# Mutating a helical minibinder against TsaE

The binder covers a mixed surface of TsaE: a strand and its preceding loop, which offer aromatic side chains and exposed backbone, beside a helical stretch rich in acidic residues and leucines. The target is the tRNA threonylcarbamoyladenosine biosynthesis protein TsaE from Alphaproteobacteria, and the binder is a 69-residue helical miniprotein. All structures and binding changes here are computed predictions, and none has been checked by experiment.

Target sequence: MVLSSSHRCSDLAATGSLAAAVAEHLKIGDVVLLDGPIGAGKTHFVSALAAALGSSDQVTSPTYTIMHYYEASAGQLLHVDAYRLSGIGEYRDLGMDELAPEAITAVEWGERVAGAHPEHLSLRFAFVAGDDDARSVTIKASGSRWQSVVGTTQEAT

Starting binder: QKRRLSPERIARHQLYANVKRLPPELRKRVLRVLERSSPSEIRKITKKLQKAKSDEEVEKAFKEFLKAR

Computed backbone of the complex, before any changes:
Amino acid sequence: MVLSSSHRCSDLAATGSLAAAVAEHLKIGDVVLLDGPIGAGKTHFVSALAAALGSSDQVTSPTYTIMHYYEASAGQLLHVDAYRLSGIGEYRDLGMDELAPEAITAVEWGERVAGAHPEHLSLRFAFVAGDDDARSVTIKASGSRWQSVVGTTQEAT
Amino acid sequence: QKRRLSPERIARHQLYANVKRLPPELRKRVLRVLERSSPSEIRKITKKLQKAKSDEEVEKAFKEFLKAR
Repeated sequence: MVLSSSHRCSDLAATGSLAAAVAEHLKIGDVVLLDGPIGAGKTHFVSALAAALGSSDQVTSPTYTIMHYYEASAGQLLHVDAYRLSGIGEYRDLGMDELAPEAITAVEWGERVAGAHPEHLSLRFAFVAGDDDARSVTIKASGSRWQSVVGTTQEAT
Repeated sequence: QKRRLSPERIARHQLYANVKRLPPELRKRVLRVLERSSPSEIRKITKKLQKAKSDEEVEKAFKEFLKAR
């Protein structure tokens, strides 16, 4: 199924439905980068993603611990928050060159380390003026893996 | 393929990312205990760390890990 490059998620449940749609395309070795301001829904998206991948683990923000992992029926989900990392060097020092090929990886503040993952799916969350519950989500493909997955504009309800 | 990825290996990467942020004296003690820790002990401490909501809670989790030794 093709993902729209632009989504308007009316609430957290719609953000969760987007996560389930993204999960349908994910395989071991895939990387998803999540960007957007604090409170825009990045960690909630990861929680819904983990559930869609078959995890019953509690998803929590790795701001202070940098990296969490969740066991899922589809494999291991790595959850990284790059906000406190100095850059790609420190990211690689986590062992990501060894780990990312063997897991599904979601990186909050992922633009900071995008150069480590030439093939990735990028989601950018933004607030919607005048609607505190809604979020705008822009999806961009990087690399041939994702080129055919991202297509025409579609709004999530 | 299973030999290349295990929950313990992932957990050790998470642990070492956090251990290097500890005060030096605590860091040395934790590293020494981690070297002798079983796979199940490693996974238990990493799951506890995933509940931490501050640098203080991270440090507390490691101190409790040392006490369980």

At the start, binder helix 1 runs from target Glu102 past target Tyr69 to target Thr65. Helix 3 meets target His68 and Tyr69, while helix 4 reaches target Arg84. Each design is compared with the baseline, meaning the best design so far, and residues belong to the binder unless marked as the target's.

## 1. Q1E and N18H

With Q1E at the N-terminus and N18H in helix 1, predicted binding is much weaker. Gln1 has no lasting contact, whereas Asn18 rests against target Thr65 and hydrogen-bonds to its backbone. The mutant cannot be placed reliably on the target. A bulkier ring at position 18 is the natural suspect, though this pair cannot separate the two mutations. The starting design remains the baseline.

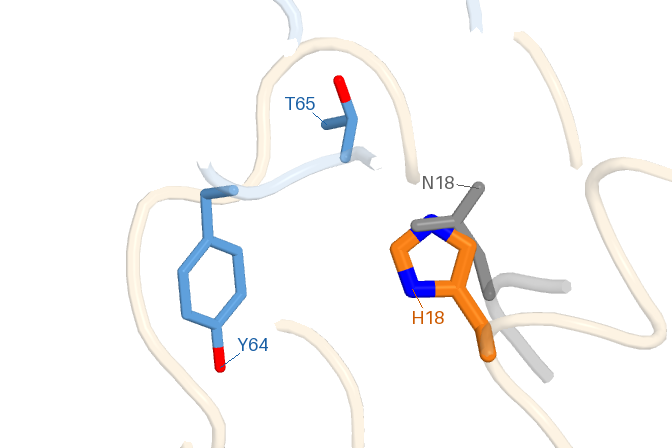
N18H beside target Tyr64 and Thr65, with the old side chain in gray, the new one in orange and target residues in blue. In every panel, a dashed line is a polar contact in that particular model; the description keeps to bonds found in a majority of the models.

## 2. R43S

R43S, in helix 3, leaves predicted binding about the same. Arg43 forms a salt bridge with target Glu71, and the short serine makes no steady contact in its place. Elsewhere, Leu5 gains contact with target Glu98. The bridge appears dispensable, as ion pairs exposed to water often are. The mutation is not kept.

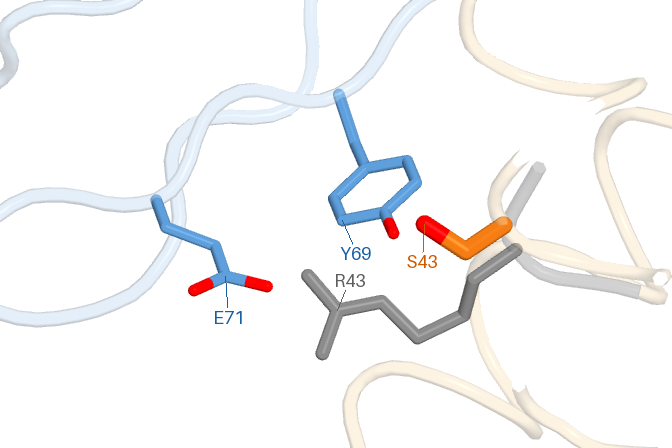
R43S with target Tyr69 and Glu71.

## 3. A52P

Predicted binding is much weaker with A52P, in the loop between helices 3 and 4. Ala52 only grazes target Thr65, yet the proline version yields no trustworthy complex. Proline restricts the backbone and lacks an amide hydrogen, so it may distort the turn that positions these helices. Alanine stays.

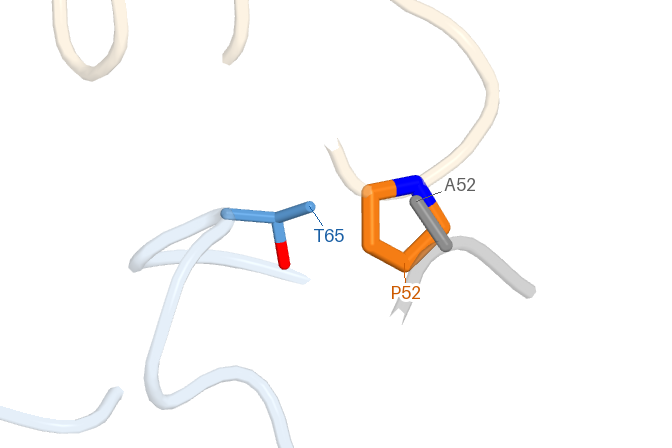
A52P near target Thr65.

## 4. A11V

A11V, in helix 1, makes predicted binding weaker. Ala11 sits against target Tyr69, and valine fails to keep that contact. Gln50 also loses its hydrogen bond to the backbone of that tyrosine, although Leu5 gains a backbone hydrogen bond to target Gln76. The branched side chain probably needs more room than this spot offers, and the baseline stands.

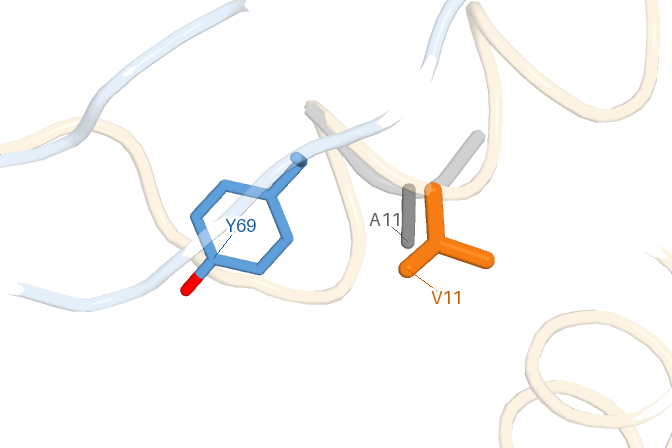
A11V next to target Tyr69.

## 5. L5D, L49Q and Q50L

Combining L5D in helix 1 with L49Q and Q50L in helix 3 gives much weaker predicted binding. In the baseline, Leu5 lies against target Glu102, and Leu49 brushes target Thr65 and His68. Gln50 contacts target His68 and makes hydrogen bonds with target Thr60 and Tyr69.

The mutant has no dependable binding mode to inspect. Aspartate could repel target Glu102, and leucine cannot reproduce glutamine's side-chain hydrogen bond, but the blame cannot be assigned. All three are dropped.

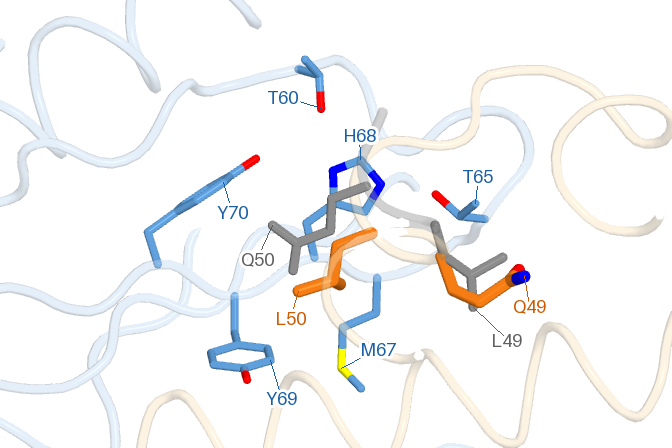
Q50L and L49Q laid onto the earlier design's pose, with target Thr60, Thr65, His68 and Tyr69 among the residues shown.

## 6. V58I

With V58I, in helix 4, predicted binding is stronger. Valine scarcely reaches target Tyr64 and Thr65, while isoleucine settles against both. The extra carbon likely fills a small gap while preserving the branched, hydrophobic character of the position. This design becomes the baseline.

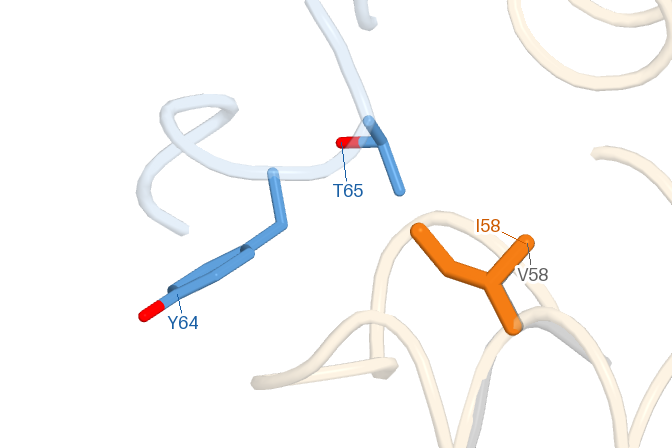
V58I beside target Tyr64 and Thr65.

## 7. R3M, S6V and K44A

Predicted binding is essentially unchanged by R3M and S6V in helix 1 plus K44A in helix 3. None of the original residues holds a steady contact. Afterward, Met3 just brushes target Ile28 and the other two remain unengaged, which fits the neutral result. None is carried forward.

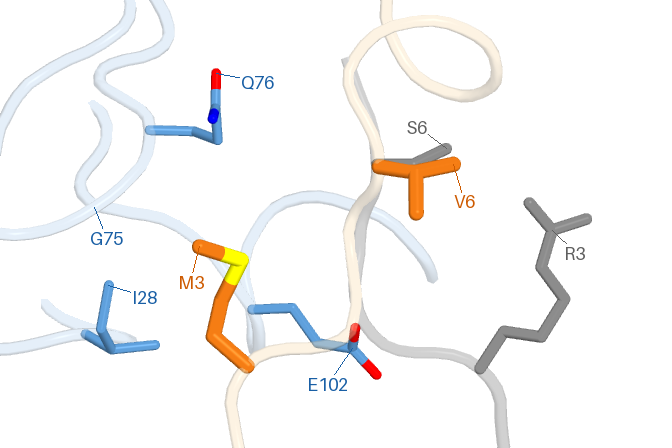
R3M and S6V near target Ile28, Gly75, Gln76 and Glu102, with the old binder laid onto the new pose.

## 8. R4I and K47A

R4I in helix 1 and K47A in helix 3 together weaken predicted binding. Ile4 makes fuller contact with target Glu102 than arginine does. Ala47, however, gives up everything lysine provides: a salt bridge to target Asp57, contact with target Tyr69 and a hydrogen bond to its backbone. His13 also loses its bond to the backbone of target Leu94. Losing Lys47 is a plausible cause, though it is not isolated here. The baseline holds.

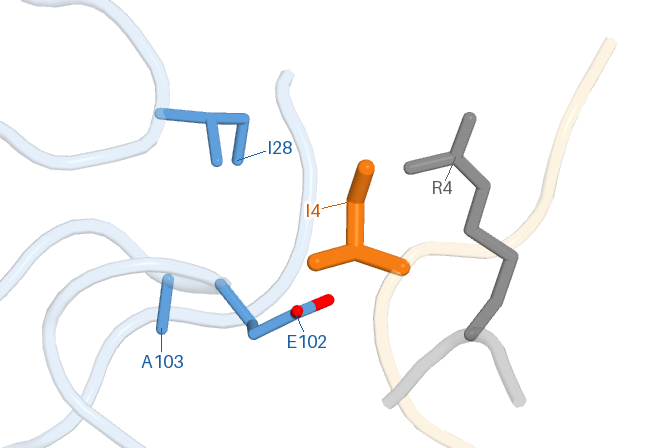
R4I with target Ile28, Glu102 and Ala103.

## 9. P7E and H13Y

The helix 1 pair P7E and H13Y leaves predicted binding about level. Pro7 touches target Glu71, and glutamate puts a like charge near that residue while contacting and hydrogen-bonding to target Tyr69. Tyr13 keeps histidine's contact with target Leu99 and adds target Gly95, but loses the hydrogen bond to target Leu94. Meanwhile, Arg9 switches its salt bridge from target Glu98 to target Glu102. Gains and losses may cancel, and neither mutation is kept.

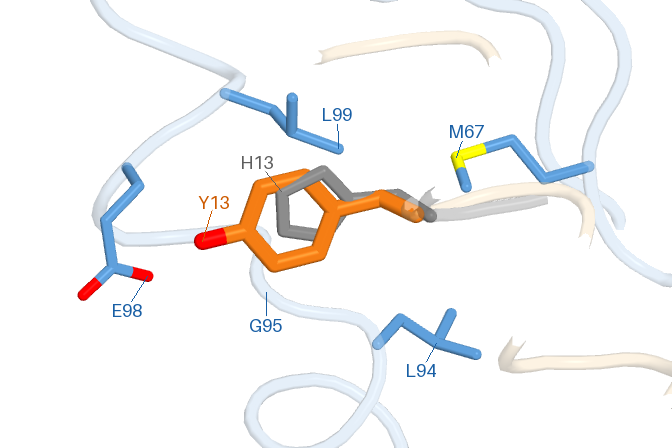
H13Y among target Met67, Leu94, Gly95, Glu98 and Leu99.

## 10. S6V

S6V alone has no appreciable effect on predicted binding. Neither serine nor valine at this helix 1 position engages the target steadily, so the added hydrophobic surface seems to go unused in this design. The baseline is unchanged.

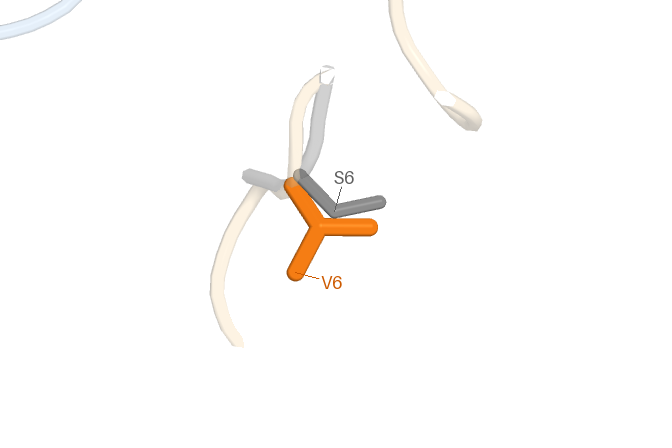
S6V, with no target residue close enough to draw.

## 11. R21M, A52L and K53L

Predicted binding becomes much weaker with R21M in helix 1 and the loop mutations A52L and K53L. Arg21 forms a salt bridge with target Glu90 despite lying near target Arg84. Methionine loses the bridge and only skims that arginine. Leu52 drops alanine's faint contact with target Thr65, and Leu53, like lysine, grazes target Tyr64.

Elsewhere, Gln14 gains contact with target His68 and Asp55 loses contact with target Tyr64. Either the change at position 21 or a disturbed loop could be responsible. The design is set aside.

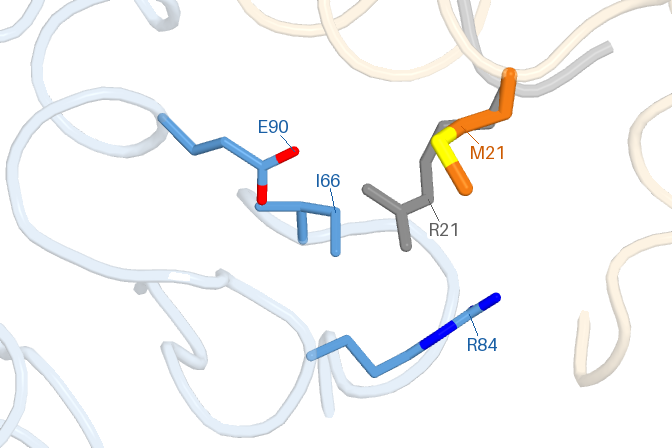
R21M with target Ile66, Arg84 and Glu90.

## 12. K2R

K2R, early in helix 1, leaves predicted binding much as it is. The positive charge is conserved, and neither side chain has a lasting target partner. Contacts between Pro7 and target Glu71 and between Asp55 and target Tyr64 disappear at no evident cost. The mutation is not adopted.

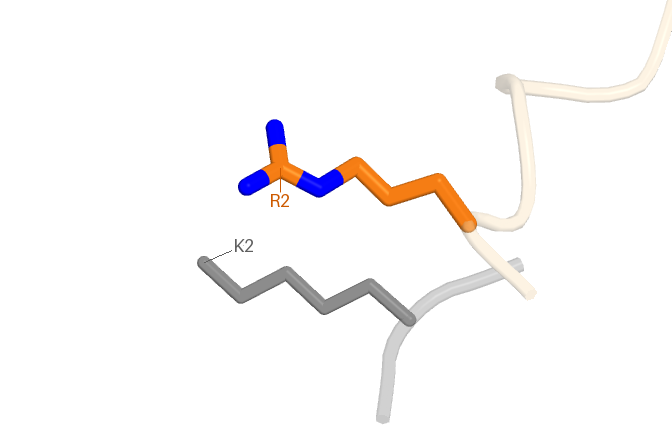
K2R with the old binder laid onto the new pose and no target residue near enough to show.

## 13. N18H

On its own, N18H makes predicted binding much weaker. The baseline's Asn18 hydrogen-bonds to the backbone of target Thr65, and with histidine there is again no reliable placement of the binder. This mutation is thus damaging without Q1E. Histidine can form hydrogen bonds too, but its ring presumably cannot match the size and geometry of the amide. Asn18 stays.

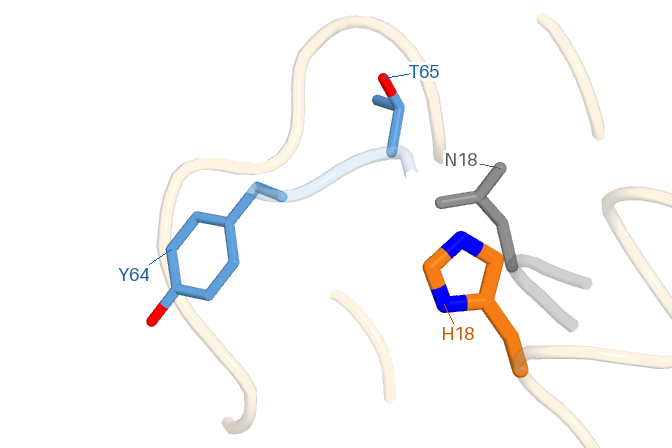
N18H alongside target Tyr64 and Thr65.

## 14. R4S, R9E and R21W

Replacing three helix 1 arginines through R4S, R9E and R21W gives far weaker predicted binding. Position 4 keeps its marginal contact with target Glu102. Glu9 loses arginine's salt bridge to target Glu98, and Trp21 leans on target Ile66 but cannot form the bridge to target Glu90. Gln14 gains contact with target His68, while Ile10 loses it with target Leu78.

Removing three positive charges and adding a negative one probably suits this acidic surface poorly, although no single mutation can be blamed. None is kept.

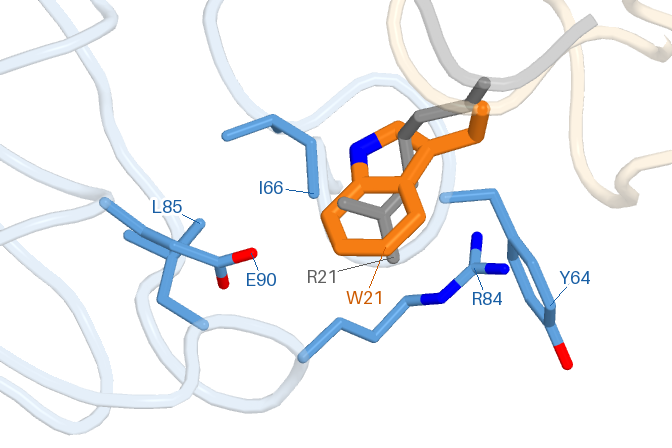
R21W among target Tyr64, Ile66, Arg84, Leu85 and Glu90.

## 15. K2R, S6V and Q14L

Predicted binding is stronger with K2R, S6V and Q14L, all in helix 1. Positions 2 and 6 still lack steady contacts. Gln14 touches target Met67 and hydrogen-bonds to its backbone, whereas leucine gives up that bond and nestles against both target Met67 and His68. Asp55 loses contact with target Tyr64.

Since K2R and S6V are each neutral alone, Q14L is the likely source of the gain. Nonpolar packing may be worth more here than a hydrogen bond that requires stripping water from an amide. All three join V58I in the baseline.

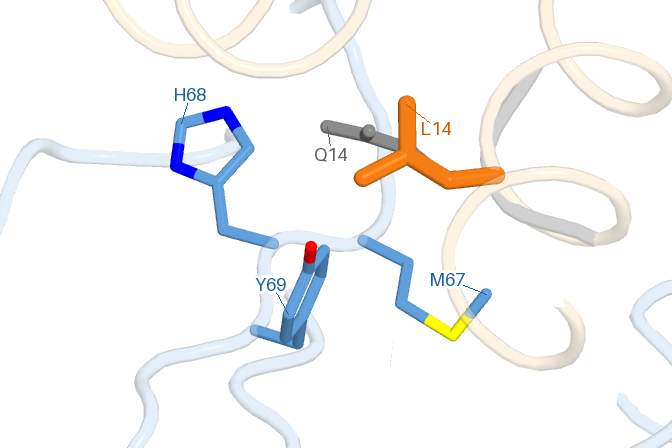
Q14L beside target Met67, His68 and Tyr69.

## 16. N18G

N18G, in helix 1, makes predicted binding much weaker. Glycine loses both the contact and the hydrogen bond with target Thr65. Other contacts shift too: Pro7 moves from target Tyr69 to target Gln76, Leu14 and Lys47 gain interactions with target Tyr69, and Arg9 and Arg21 lose their salt bridges.

Glycine may also loosen the helix, but with both a larger and a smaller residue faring badly, the simplest inference is that asparagine's particular fit matters. The baseline is retained.

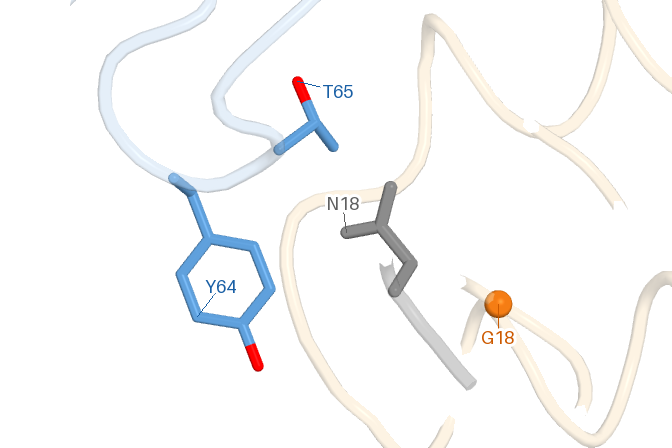
N18G with target Tyr64 and Thr65.

## 17. P7A and A61I

P7A in helix 1 and A61I in helix 4 together strengthen predicted binding. Pro7 contacts target Tyr69 and Glu71, while alanine contacts target Tyr69 and Gln76. Nearby, Arg3 gains a backbone hydrogen bond to target Gln76, and Val6 now meets target Gln76 and Glu102. Leu5 and Ile10 lose contact with target Glu102 and Leu78, respectively.

Position 61 has no steady target contact before or after. Removing proline may let the start of helix 1 sit closer, and isoleucine may support the binder's own fold, but their effects cannot be separated. Both enter the baseline.

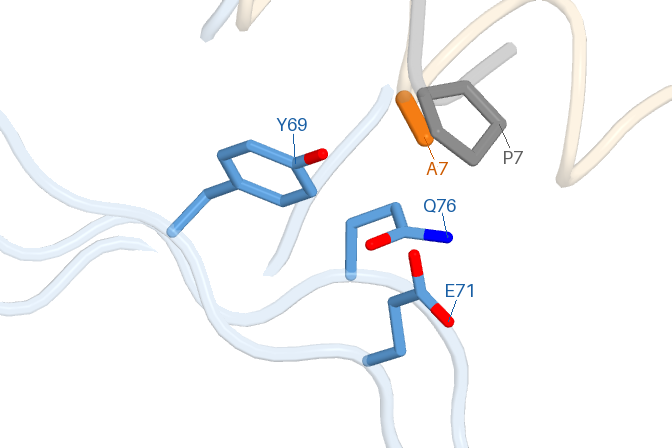
P7A near target Tyr69, Glu71 and Gln76.

## 18. R9K, R21K and L49I

With R9K and R21K in helix 1 and L49I in helix 3, predicted binding stays about the same. Lys9 keeps arginine's contact with target Leu99 and adds salt bridges to target Glu98 and Glu102. Lys21 retains a hydrogen bond to the backbone of target Tyr64 but loses target Ile66 and the bridge to target Glu90. Ile49 still grazes target Thr65 but no longer target His68, with which Gln50 gains a backbone hydrogen bond. These exchanges may offset one another, and the baseline stays.

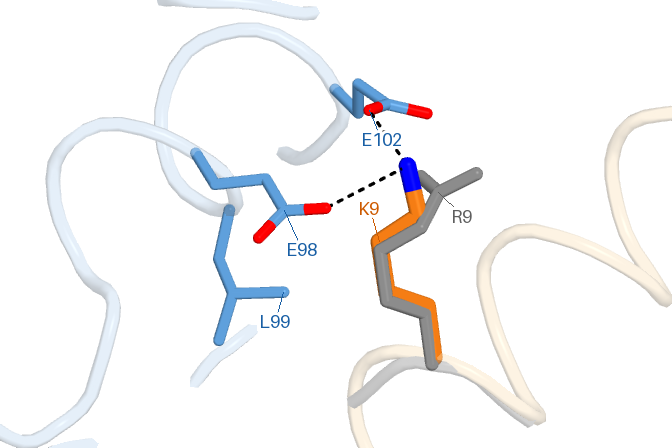
R9K with target Glu98, Leu99 and Glu102.

## The resulting binder and what TsaE favors

Design 17 is the best overall, with much stronger predicted binding than the start and a confidently modelled interface. It carries K2R, S6V, P7A, Q14L, V58I and A61I.

Final binder: QRRRLVAERIARHLLYANVKRLPPELRKRVLRVLERSSPSEIRKITKKLQKAKSDEEIEKIFKEFLKAR

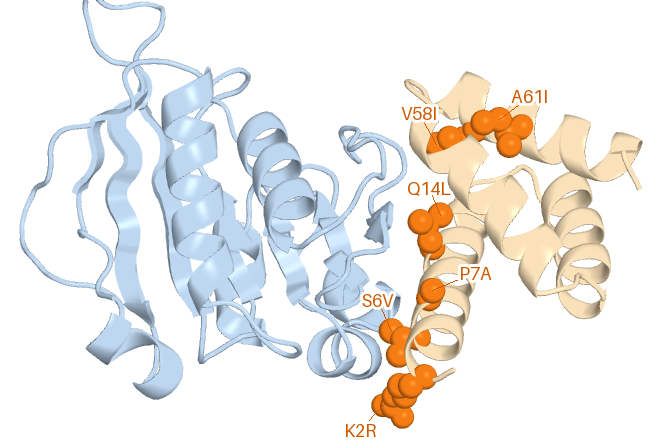
The final complex, with the target in pale blue, the binder in pale orange and side chains that differ from the start as orange spheres.

The predictions favor closely fitted nonpolar side chains along target residues 64 to 69: isoleucine at binder position 58, probably leucine at 14, and a small alanine at 11. Ala7, Ile10 and Thr46 add to the cluster around target Tyr69.

They also favor polar groups that meet the target's exposed backbone. Asn18 is the clearest case, while the support for Lys47 and Gln50 comes only from combined mutations. Positive residues at 9 and 21 appear to suit the acidic helical patch, with lysine tolerated at both. The salt bridge from Arg43 seems optional.

The changes to avoid, by these predictions, are histidine or glycine at 18, valine at 11, proline at 52, and combinations that strip positive charge from positions 9, 21 or 47.